# Designing a minibinder against a bacterial UspA domain-containing protein

The surface that the binder covers on this bacterial UspA domain-containing protein is formed by helical segments and neighbouring loops, with a mix of hydrophobic, polar and charged side chains.

Target sequence: MWMTPGAARPSTERRSDRLPPGGCKVPPSPLHAYSQGESGGREGGMEMRPSQLSRTAVPLLPPGLARGQRGVSRLVLGTDFSLRSEFALARALRLPLAHGSVFCVLHVAPVLDGQEGPGGTLSGARCLRKAVSSVCRRLRNRVDIDVREELGRGDPVEVASAVARMSGAELVVLGRPHVTYPVRALAEDSTVRRMVRHLGVSVLVVVPHPVRPYGRPLVAVDFSRESRRALELTLRLCPAPALVDVLHVVDTAAQEAELRRAHAPAERWLLLRQEREYQARVALGRFLAPYREAGRELEVRVRCGEPAEEGILAEALERGSDLLALAMSAVEARTPLTEQVLARAGCDVLVSRHLSPAS

Starting minibinder, 82 residues: MDPLVEFFKSVYQRLLQDEDKDEIMESIIDAYLREDDSSDSDSSDYSYQFEVLAKLIYAKYNGDDEEFEEAKKEFLKLLREL

In silico complex, binder last:
């Protein structure tokens, strides 16, 4: 399971007992995160003699951290020390982490009168220290990363919100809870759904899959500023040579209602879909142009005539997507789109959130 | 079934020998993913069993004696049912 719900904001939320980062004996940070591009940087063959004019040893930035693109600068990994949280930990360690980033490990323990024995909070603290030690060991070649621990008590959503706010986190990484079908009628995913709904920061929900760089992310867009931010965050998380699918599911409900009222023949329905698909492809082309000009491999995908969540899930399945990204806007009025995707996706889900006091 | 039971027993022996928790957990993760690939696209048939195993590891290395004994009881019951 997840972090224990039902707690007030503990006094230790901000002043977590950070492990001394000096205990992480790691090499200089850029070397570890870039195994596939270990040196690179050859600009070719100027006619140079080896001693002074060897290929200029320009440091190669990893594909996901090319100049002008940043890895994740501040993240919070939520853990309840379950197997599902271990997959989330493994994913977080493999994300492109920016130089000088903050990696915060958060655990939220229960606070129940008469049930908070001496071992409950202490057991969580021991597990958290061990998890942080493991993170430090796994990041030992990245001395620039500040690994922090936060132990909170009470409601995981309130604690995570406070920690994310105080740390300036741009991403919260969570394990998808253990799910058996027919339990969807229960409040089984309420903690993850509540976090996605209420945190005000982007959330990556991790499923049990082999941890390797994302190779085939799918981003659902509606051409809003929020969906552009979702695409940009996805590009930061998914270094080249990832092939990014960008999907728009066209809402044709109003036009279809008009054709139904007019008793339109099948040819009019076909023409409607063809025109709406064409318009969507043109809009996607304009939307994506800056990123293609910057050298990213992006594929346009359009679906029409179905609810957005069904189109998103079907396209992700058809493409074999290993990440599914979408935006959550402040005006998403309890729509089931994000909740349906979170409940039904077979891969990691990124819910991008626009952080704004007005939204 | 017998290979999965033998794996669970081997993990238990490694835990009793105080082997490194991270190495044990990596083994569990690898086995979980292998079972997912070989049986179904969804390993829900074994997800509970692997969570019980993970809980046992947690209790041994991070819990107190009471937590470990409770996790051990659940694990041994699971072994008999596998």
């Amino acid at each position: 399971m997840w972090m224990t719900p039902g707690a007030a904001r503990p006094s230790t939320e901000r002043r977590s007992d950070r492990l001394p980062p000096g205990g992480c004996k790691v090499p200089p940070s850029p070397l570890h995160a870039y195994s596939q591009g270990e040196s690179g940087g050859r600009e070719g063959g100027m006619e140079m003699r080896p001693s002074q004019l060897s290929r200029t040893a320009v440091p190669l930035l990893p594909p996901g951290l090319a100049r002008g693109q940043r890895g994740v600068s501040r993240l919070v990994l939520g853990t309840d020390f379950s197997l599902r949280s271990e997959f989330a930990l493994a994913r977080a360690l493999r994300l492109p982490l920016a130089h000088g980033s903050v990696f915060c490990v958060l655990h939220v323990a229960p606070v129940l009168d008469g049930q908070e024995g001496p071992g409950g909070t202490l057991s969580g603290a021991r597990c958290l220290r061990k998890a942080v030690s493991s993170v430090c060991r796994r990041l030992r070649n990245r001395v620039d990363i500040d690994v922090r621990e936060e132990l909170g008590r009470g409601d995981p959503v309130e604690v995570a919100s406070a920690v994310a706010r105080m740390s300036g986190a741009e991403l919260v990484v969570l394990g998808r809870p253990h799910v058996t079908y027919p339990v969807r009628a229960l409040a089984e995913d309420s903690t993850v759904r509540r976090m996605v709904r209420h945190l005000g920061v982007s959330v990556l929900v991790v499923v049990p899959h082999p941890v390797r760089p994302y190779g085939r992310p799918l981003v659902a867009v509606d051409f809003s500023r929020e969906s552009r931010r979702a695409l940009e965050l996805t590009l930061r998380l998914c270094p080249a040579p990832a092939l990014v699918d960008v999907l728009h599911v066209v809402d044709t409900a109003a036009q279809e209602a008009e054709l139904r009222r007019a008793h339109a023949p099948a040819e009019r329905w076909l023409l409607l879909r063809q025109e709406r698909e064409y318009q969507a492809r043109v809009a996607l082309g304009r939307f994506l142009a800056p990123y293609r000009e910057a050298g990213r491999e992006l594929e346009v995908r359009v679906r029409c005539g179905e609810p957005a969540e069904e189109g998103i899930l079907a396209e992700a399945l058809e493409r074999g997507s290993d990440l599914l990204a979408l935006a959550m806007s402040a005006v998403e009025a309890r729509t089931p789109l994000t909740e349906q995707v979170l409940a039904r996706a077979g891969c990691d889900v990124l819910v991008s959130r626009h952080l704004s006091p007005a939204s | 079934m017998d290979p999965l039971v033998e794996f669970f027993k081997s993990v238990y022996q490694r835990l009793l020998q105080d082997e490194d928790k991270d190495e044990i957990m990596e083994s569990i993760i690898d086995a979980y993913l292998r079972e997912d690939d070989s049986s179904d696209s969804d390993s829900s048939d074994y997800s509970y069993q692997f969570e019980v195993l993970a809980k046992l590891i947690y209790a041994k290395y991070n819990g107190d004696d009471e937590e470990f004994e409770e996790a051990k009881k659940e694990f041994l019951k699971l072994l008999r049912e596998l």

All structures and binding effects here are computed, and only experiments could confirm them. Each trial alters the best design so far and is compared with it. Changes always refer to binder residues.

## Binder helices 2, 3 and 4

Trial 1 makes Leu33→Phe in helix 2. The starting design has no reliable placement on the target, so Leu33 has no assignable contacts. Predicted affinity is lower. The variant cannot be placed reliably either, leaving the loss unexplained.

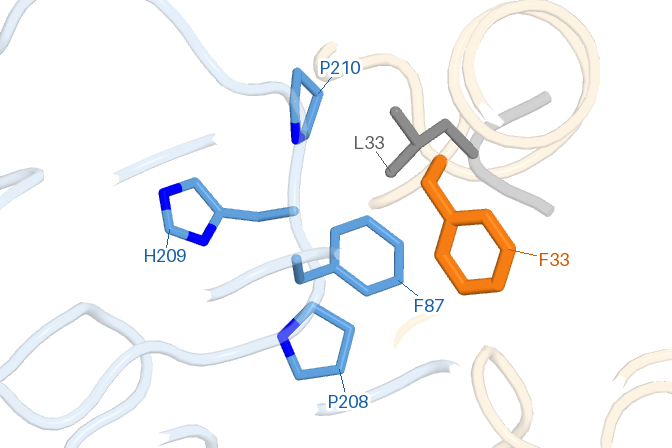
Leu33→Phe near target Phe87, Pro208, His209 and Pro210, with the old side chain gray, the new one orange and target residues blue. These views use one predicted model apiece and draw its polar contacts as dashes; the text counts only contacts that most of the models share.

Trial 2 tests Glu67→Ala in helix 4, again with no known contacts. Predicted affinity is about the same. Removing the charge leaves the placement uncertain, and the change is not kept.

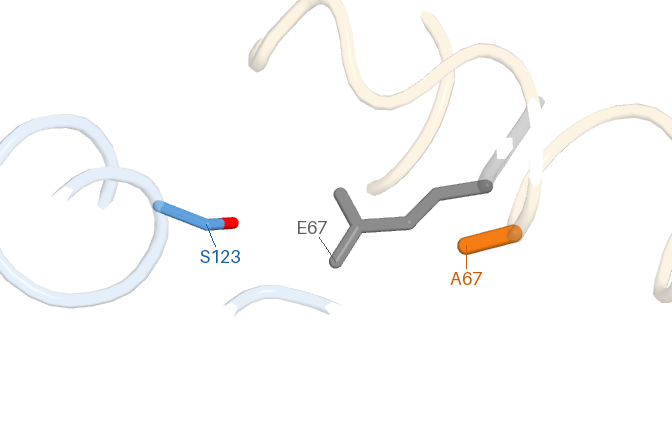
Glu67→Ala with target Ser123.

Trial 3 combines Leu33→Tyr + Ser47→Thr + Phe50→Tyr across helices 2 and 3. The variant is predicted to bind worse, and offers no dependable contacts to show why.

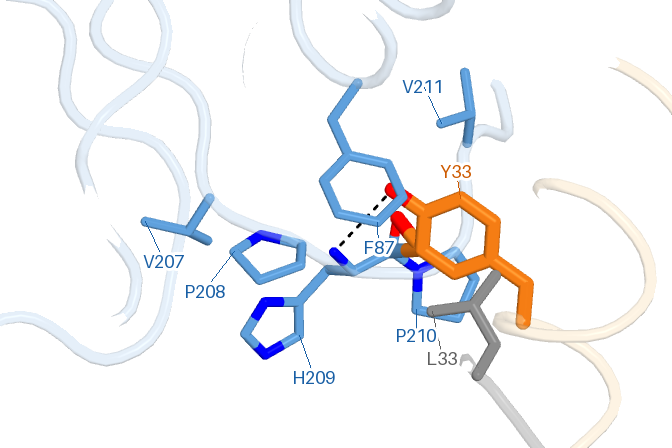
Leu33→Tyr with target Phe87 and Val207 through Val211.

Trial 4 pairs Leu33→Ala + Asn62→Gln, shortening a side chain in helix 2 and lengthening one in helix 3. Predicted affinity hardly moves. The position on the target stays unresolved, and neither change is retained.

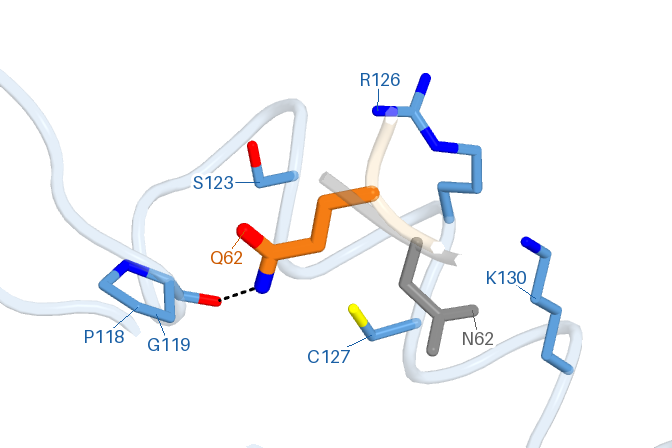
Asn62→Gln near target Ser123, Arg126, Cys127 and Lys130.

Trial 5 makes the binder less negative through Glu51→Lys + Ala54→Lys + Glu67→Leu in helices 3 and 4. Predicted affinity is lower. Without a trustworthy pose, no particular interaction can be blamed.

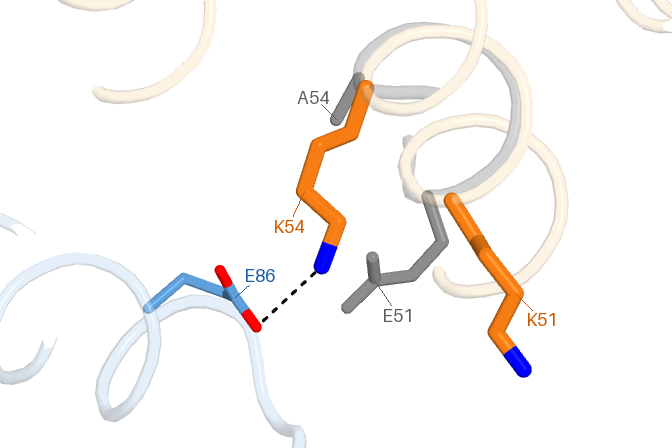
Glu51→Lys + Ala54→Lys near target Glu86, with the old binder overlaid on the new pose.

Trial 6 introduces Met25→Leu + Ser44→Lys + Phe50→Gln in helices 2 and 3. This combination is predicted to bind worse. Its placement is too uncertain to interpret, and the starting sequence remains the best design so far.

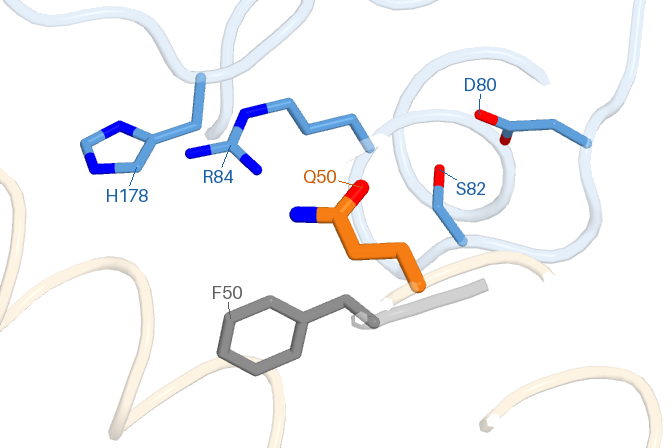
Phe50→Gln near target Asp80, Ser82, Arg84 and His178, with the old binder overlaid on the new pose.

Trial 7 makes Ile29→Met in helix 2, where the isoleucine has no assignable partners. Predicted affinity is much higher, and Met29 is carried forward. The binder now adopts a well-defined pose, with Met29 against target Glu86 and Phe87. Methionine is longer and more flexible than β-branched isoleucine, which probably lets it settle against this target helix.

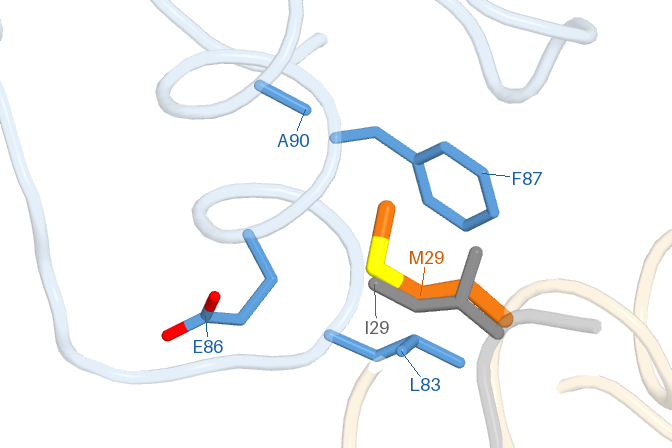
Ile29→Met with target Leu83, Glu86, Phe87 and Ala90.

## The target's Leu83–Phe87 helix and its surroundings

Trial 8 tests Tyr58→Val in helix 3. The tyrosine rests against target Phe81 and Glu86 and hydrogen-bonds to Glu86. The variant is predicted to bind far worse, so Tyr58 stays. Valine only grazes target Phe81 and Cys127. As the binder shifts, its Ile28 leaves target Leu83 and its Glu67 loses a salt bridge to target Arg126. Valine likely lacks the reach and the hydroxyl needed here.

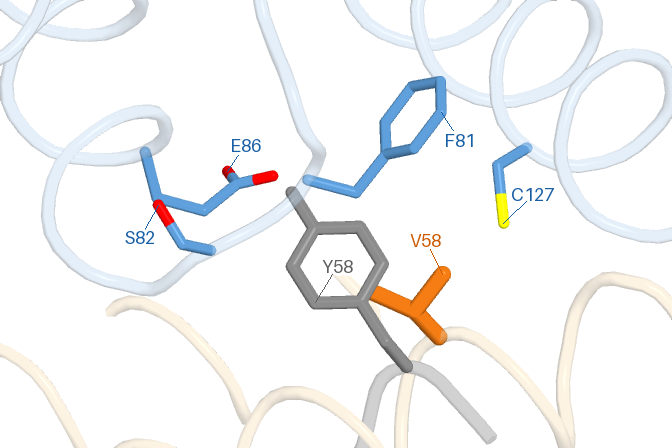
Tyr58→Val with target Phe81, Ser82, Glu86 and Cys127.

Trial 9 pairs Asp36→Lys + Glu67→Asp. Asp36, in helix 2, has no consistent partner, while Glu67 hydrogen-bonds to target Ser123 and forms the salt bridge with Arg126. Predicted affinity is higher, and both changes are kept. In an adjusted pose, Lys36 hydrogen-bonds to the backbone of target Pro208, and Asp67 keeps the Ser123 bond but not the salt bridge. Lysine's long reach to a backbone carbonyl may help, although neither change is tested alone.

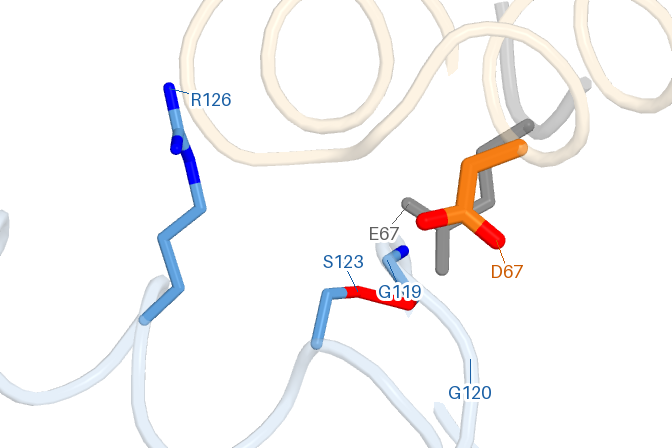
Glu67→Asp with target Gly119, Gly120, Ser123 and Arg126.

Trial 10 combines Asp22→Met + Tyr32→Phe + Lys55→Gln. In helix 2, Asp22 hydrogen-bonds to target Ser134 and forms a salt bridge with Arg137, while Tyr32 lies against target Leu83, Phe87 and Pro208. Lys55, in helix 3, contacts target Pro118. Predicted affinity is much lower, and the set is dropped.

Phe32 keeps the tyrosine's partners, but Met22 only brushes target Arg137 and Arg138, and Gln55 skims target Phe81 and Ser82. The binder moves, its Ser47 gaining a hydrogen bond to target His178 and its Asp67 losing the one to target Ser123. Removing an acid beside the arginines is a plausible cause, though not an isolated one.

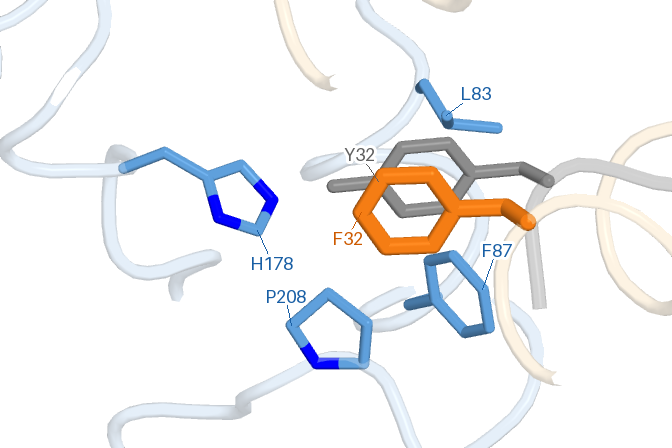
Tyr32→Phe with target Leu83, Phe87, His178 and Pro208.

Trial 11 makes Ile28→Val + Met29→Glu + Glu51→Lys. Ile28 touches target Leu83, and Met29 touches target Glu86 and Phe87. Glu51 sits against target Ser82, Leu83 and Tyr181, hydrogen-bonds to the backbone of Leu83 and Arg84, and forms a salt bridge with Arg84. The design is predicted to bind far worse and is discarded. It no longer has a reliable pose. Charge repulsion could contribute, since Glu29 would face target Glu86 and Lys51 would face target Arg84.

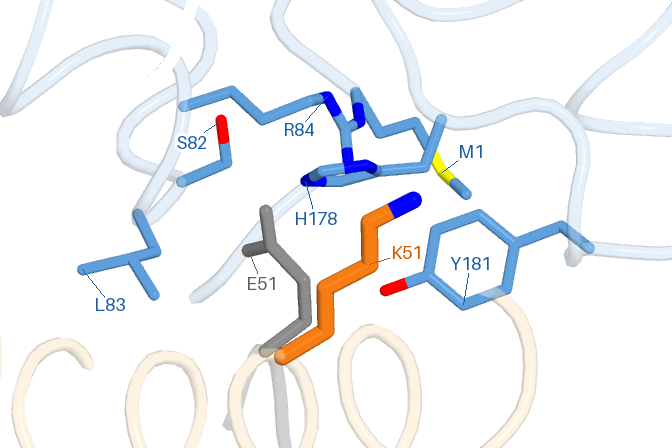
Glu51→Lys near target Ser82, Leu83, Arg84, His178 and Tyr181, with the variant overlaid on the earlier pose.

## Around target Glu86 and Arg126

Trial 12 tests Met25→Val + Gly63→Ala + Asp67→Met. Met25 leans on target Glu86, loop residue Gly63 lightly touches target Arg126, and Asp67 hydrogen-bonds to target Ser123. Predicted affinity is much lower, so none is retained. The pose shifts, with Val25 and Ala63 keeping the same partners and Met67 finding no stable one. The lost hydrogen bond, a stiffer loop or valine's weak helix preference might each contribute.

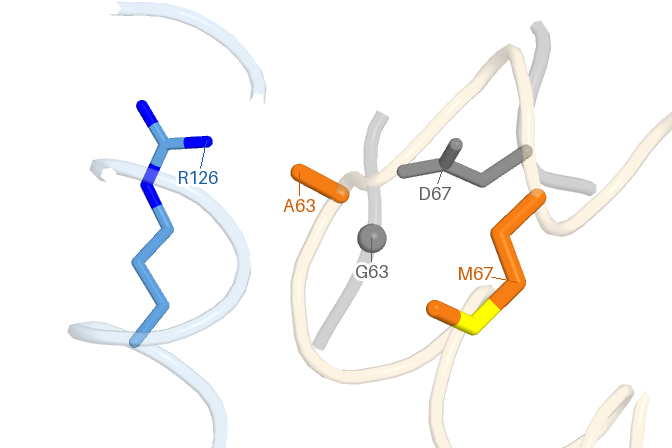
Gly63→Ala + Asp67→Met with target Arg126, the old binder overlaid on the new pose.

Trial 13 combines Asp45→Ser + Tyr58→His + Gly63→Pro. Asp45, in helix 3, grazes target Thr180, and Gly63 grazes target Arg126. Tyr58 contacts target Phe81 and hydrogen-bonds to Glu86. The variant is predicted to bind worse and is set aside.

His58 lies against target Phe81 and Cys127 without bonding to Glu86, while Ser45 and Pro63 have no lasting contacts. In the shifted pose, binder Asp64 gains a salt bridge to target Arg126, and binder Asp65 meets target Cys127. However, binder Asn62 loses its links to target Arg126 and Lys130, and binder Asp67 its bond to target Ser123. As with Val58, the missing Glu86 bond may matter, though the accompanying changes blur the comparison.

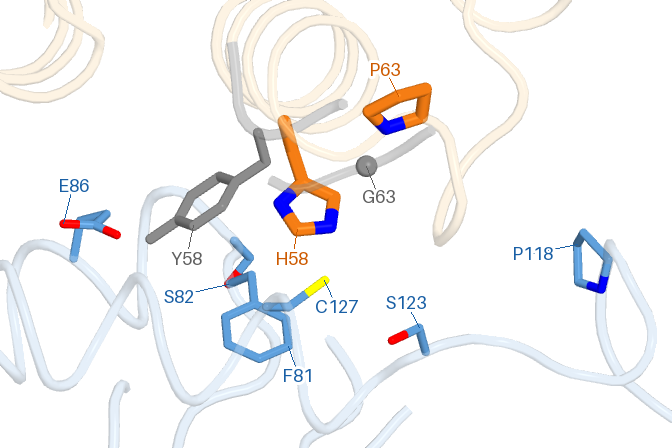
Tyr58→His + Gly63→Pro near target Phe81, Glu86, Ser123 and Cys127.

Trial 14 introduces Met25→Ile + Tyr46→Ile + Ala54→His. Met25 contacts target Glu86, Tyr46 in helix 3 has no regular partner, and Ala54 touches target Leu83. The design is predicted to bind better, and all three changes are carried forward.

Ile25 still meets target Glu86, and Ile46 remains unengaged. His54 fits against target Ser82, Leu83 and Glu86, hydrogen-bonding to Glu86 and the Phe81 backbone. As the binder resettles, its Ser47 bonds to target His178, its Phe50 reaches target Leu83 and its Tyr58 reaches target Cys127, while its Asp67 releases target Ser123. Histidine's ability to fill space and make hydrogen bonds may explain the gain, but the result belongs to the whole set.

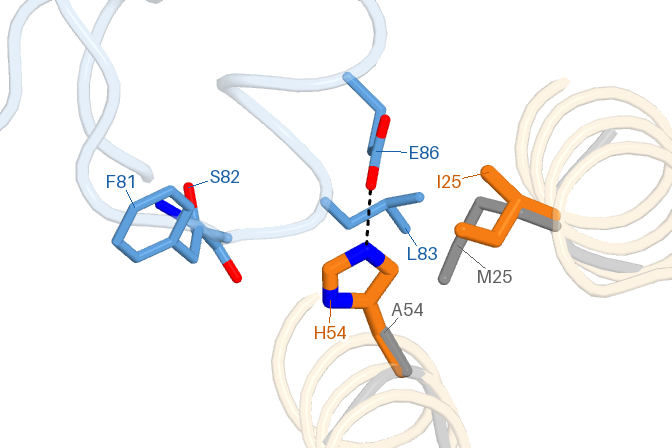
Met25→Ile + Ala54→His near target Phe81, Ser82, Leu83 and Glu86, with the old binder overlaid on the new pose.

## The edges of binder helix 3

Trial 15 makes Asn62→Leu. The asparagine rests against target Cys127 and Lys130, and its backbone hydrogen-bonds to target Arg126. Predicted affinity is lower, so Asn62 stays. Leucine preserves these contacts, but the pose shifts, separating binder Ser47 from target His178 and binder Phe50 from target Leu83. The cost therefore seems to arise elsewhere along the helix.

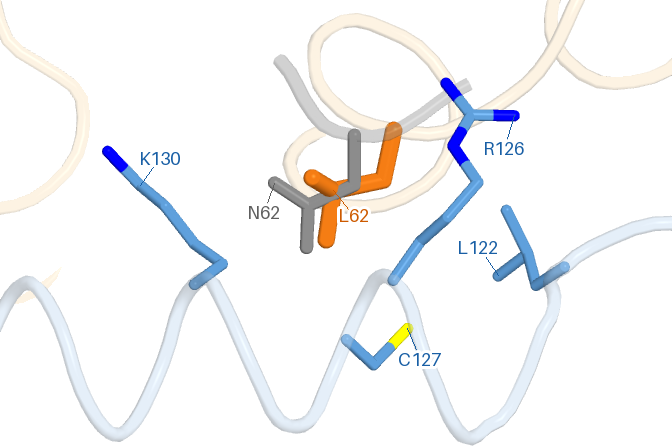
Asn62→Leu with target Leu122, Arg126, Cys127 and Lys130.

Trial 16 tests Asp45→Lys, at a position that now has no persistent target contact. Predicted affinity is essentially unchanged, and Asp45 is retained. Although the binder moves, Lys45 finds no steady partner either, which probably explains why reversing the charge matters so little.

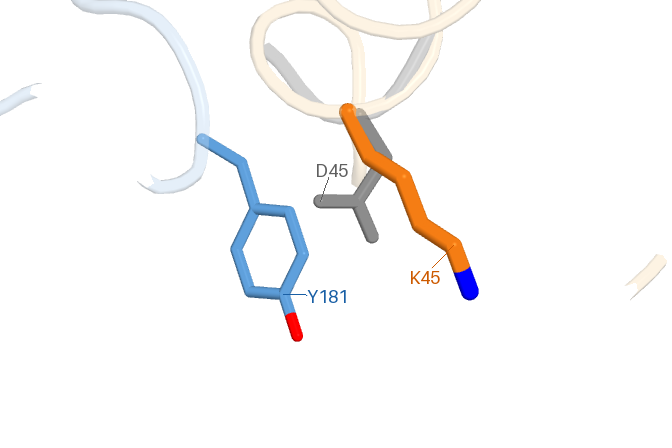
Asp45→Lys with target Tyr181, the old binder overlaid on the new pose.

## The whole interface

The best design overall comes from trial 14 and carries Met25→Ile + Ile29→Met + Asp36→Lys + Tyr46→Ile + Ala54→His + Glu67→Asp. Its interface is modelled with confidence, and its predicted affinity is much higher than that of the starting design.

Final sequence: MDPLVEFFKSVYQRLLQDEDKDEIIESIMDAYLREKDSSDSDSSDISYQFEVLHKLIYAKYNGDDEDFEEAKKEFLKLLREL

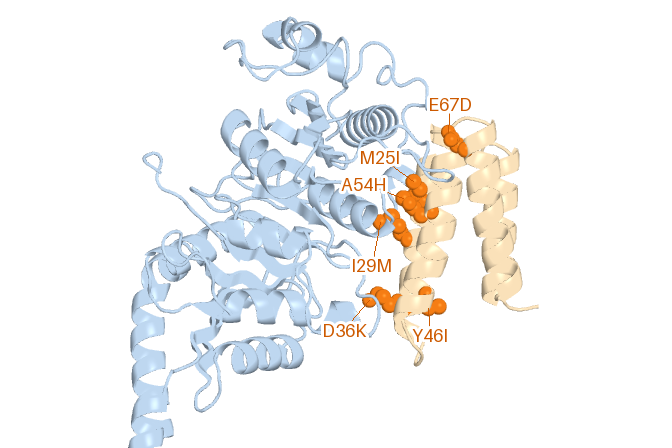
The final complex, with the target pale blue, the binder pale orange and side chains that differ from the start as orange spheres.

The predictions favor a hydrophobic binder face over target Leu83, Phe87 and the Pro208–Pro210 loop. Binder Ile28, Met29, Tyr32, Leu33 and Phe50 supply it, with Ile25 alongside against target Glu86. Methionine at position 29 has the clearest support, since it alone produces a large predicted gain.

They also favor polar side chains beside this face: rings that hydrogen-bond to target Glu86, as binder His54 and Tyr58 do, and an acid at position 51 for the backbone of target Leu83 and Arg84. At the margins, binder Asp22 pairs with target Arg137, binder Ser47 bonds to target His178, and asparagine is preferred to leucine at 62. Binder Asp67 ends up against target Thr121 and Leu122, and the Lys36 bond is absent from the final interface, so specific contacts at those positions are less certain.

The predictions argue against shrinking binder Tyr58 to valine. With less certainty, because the changes come in groups, they also discourage removing the acid at 22, or placing an acid at 29 or a base at 51, where each would face a like charge on the target.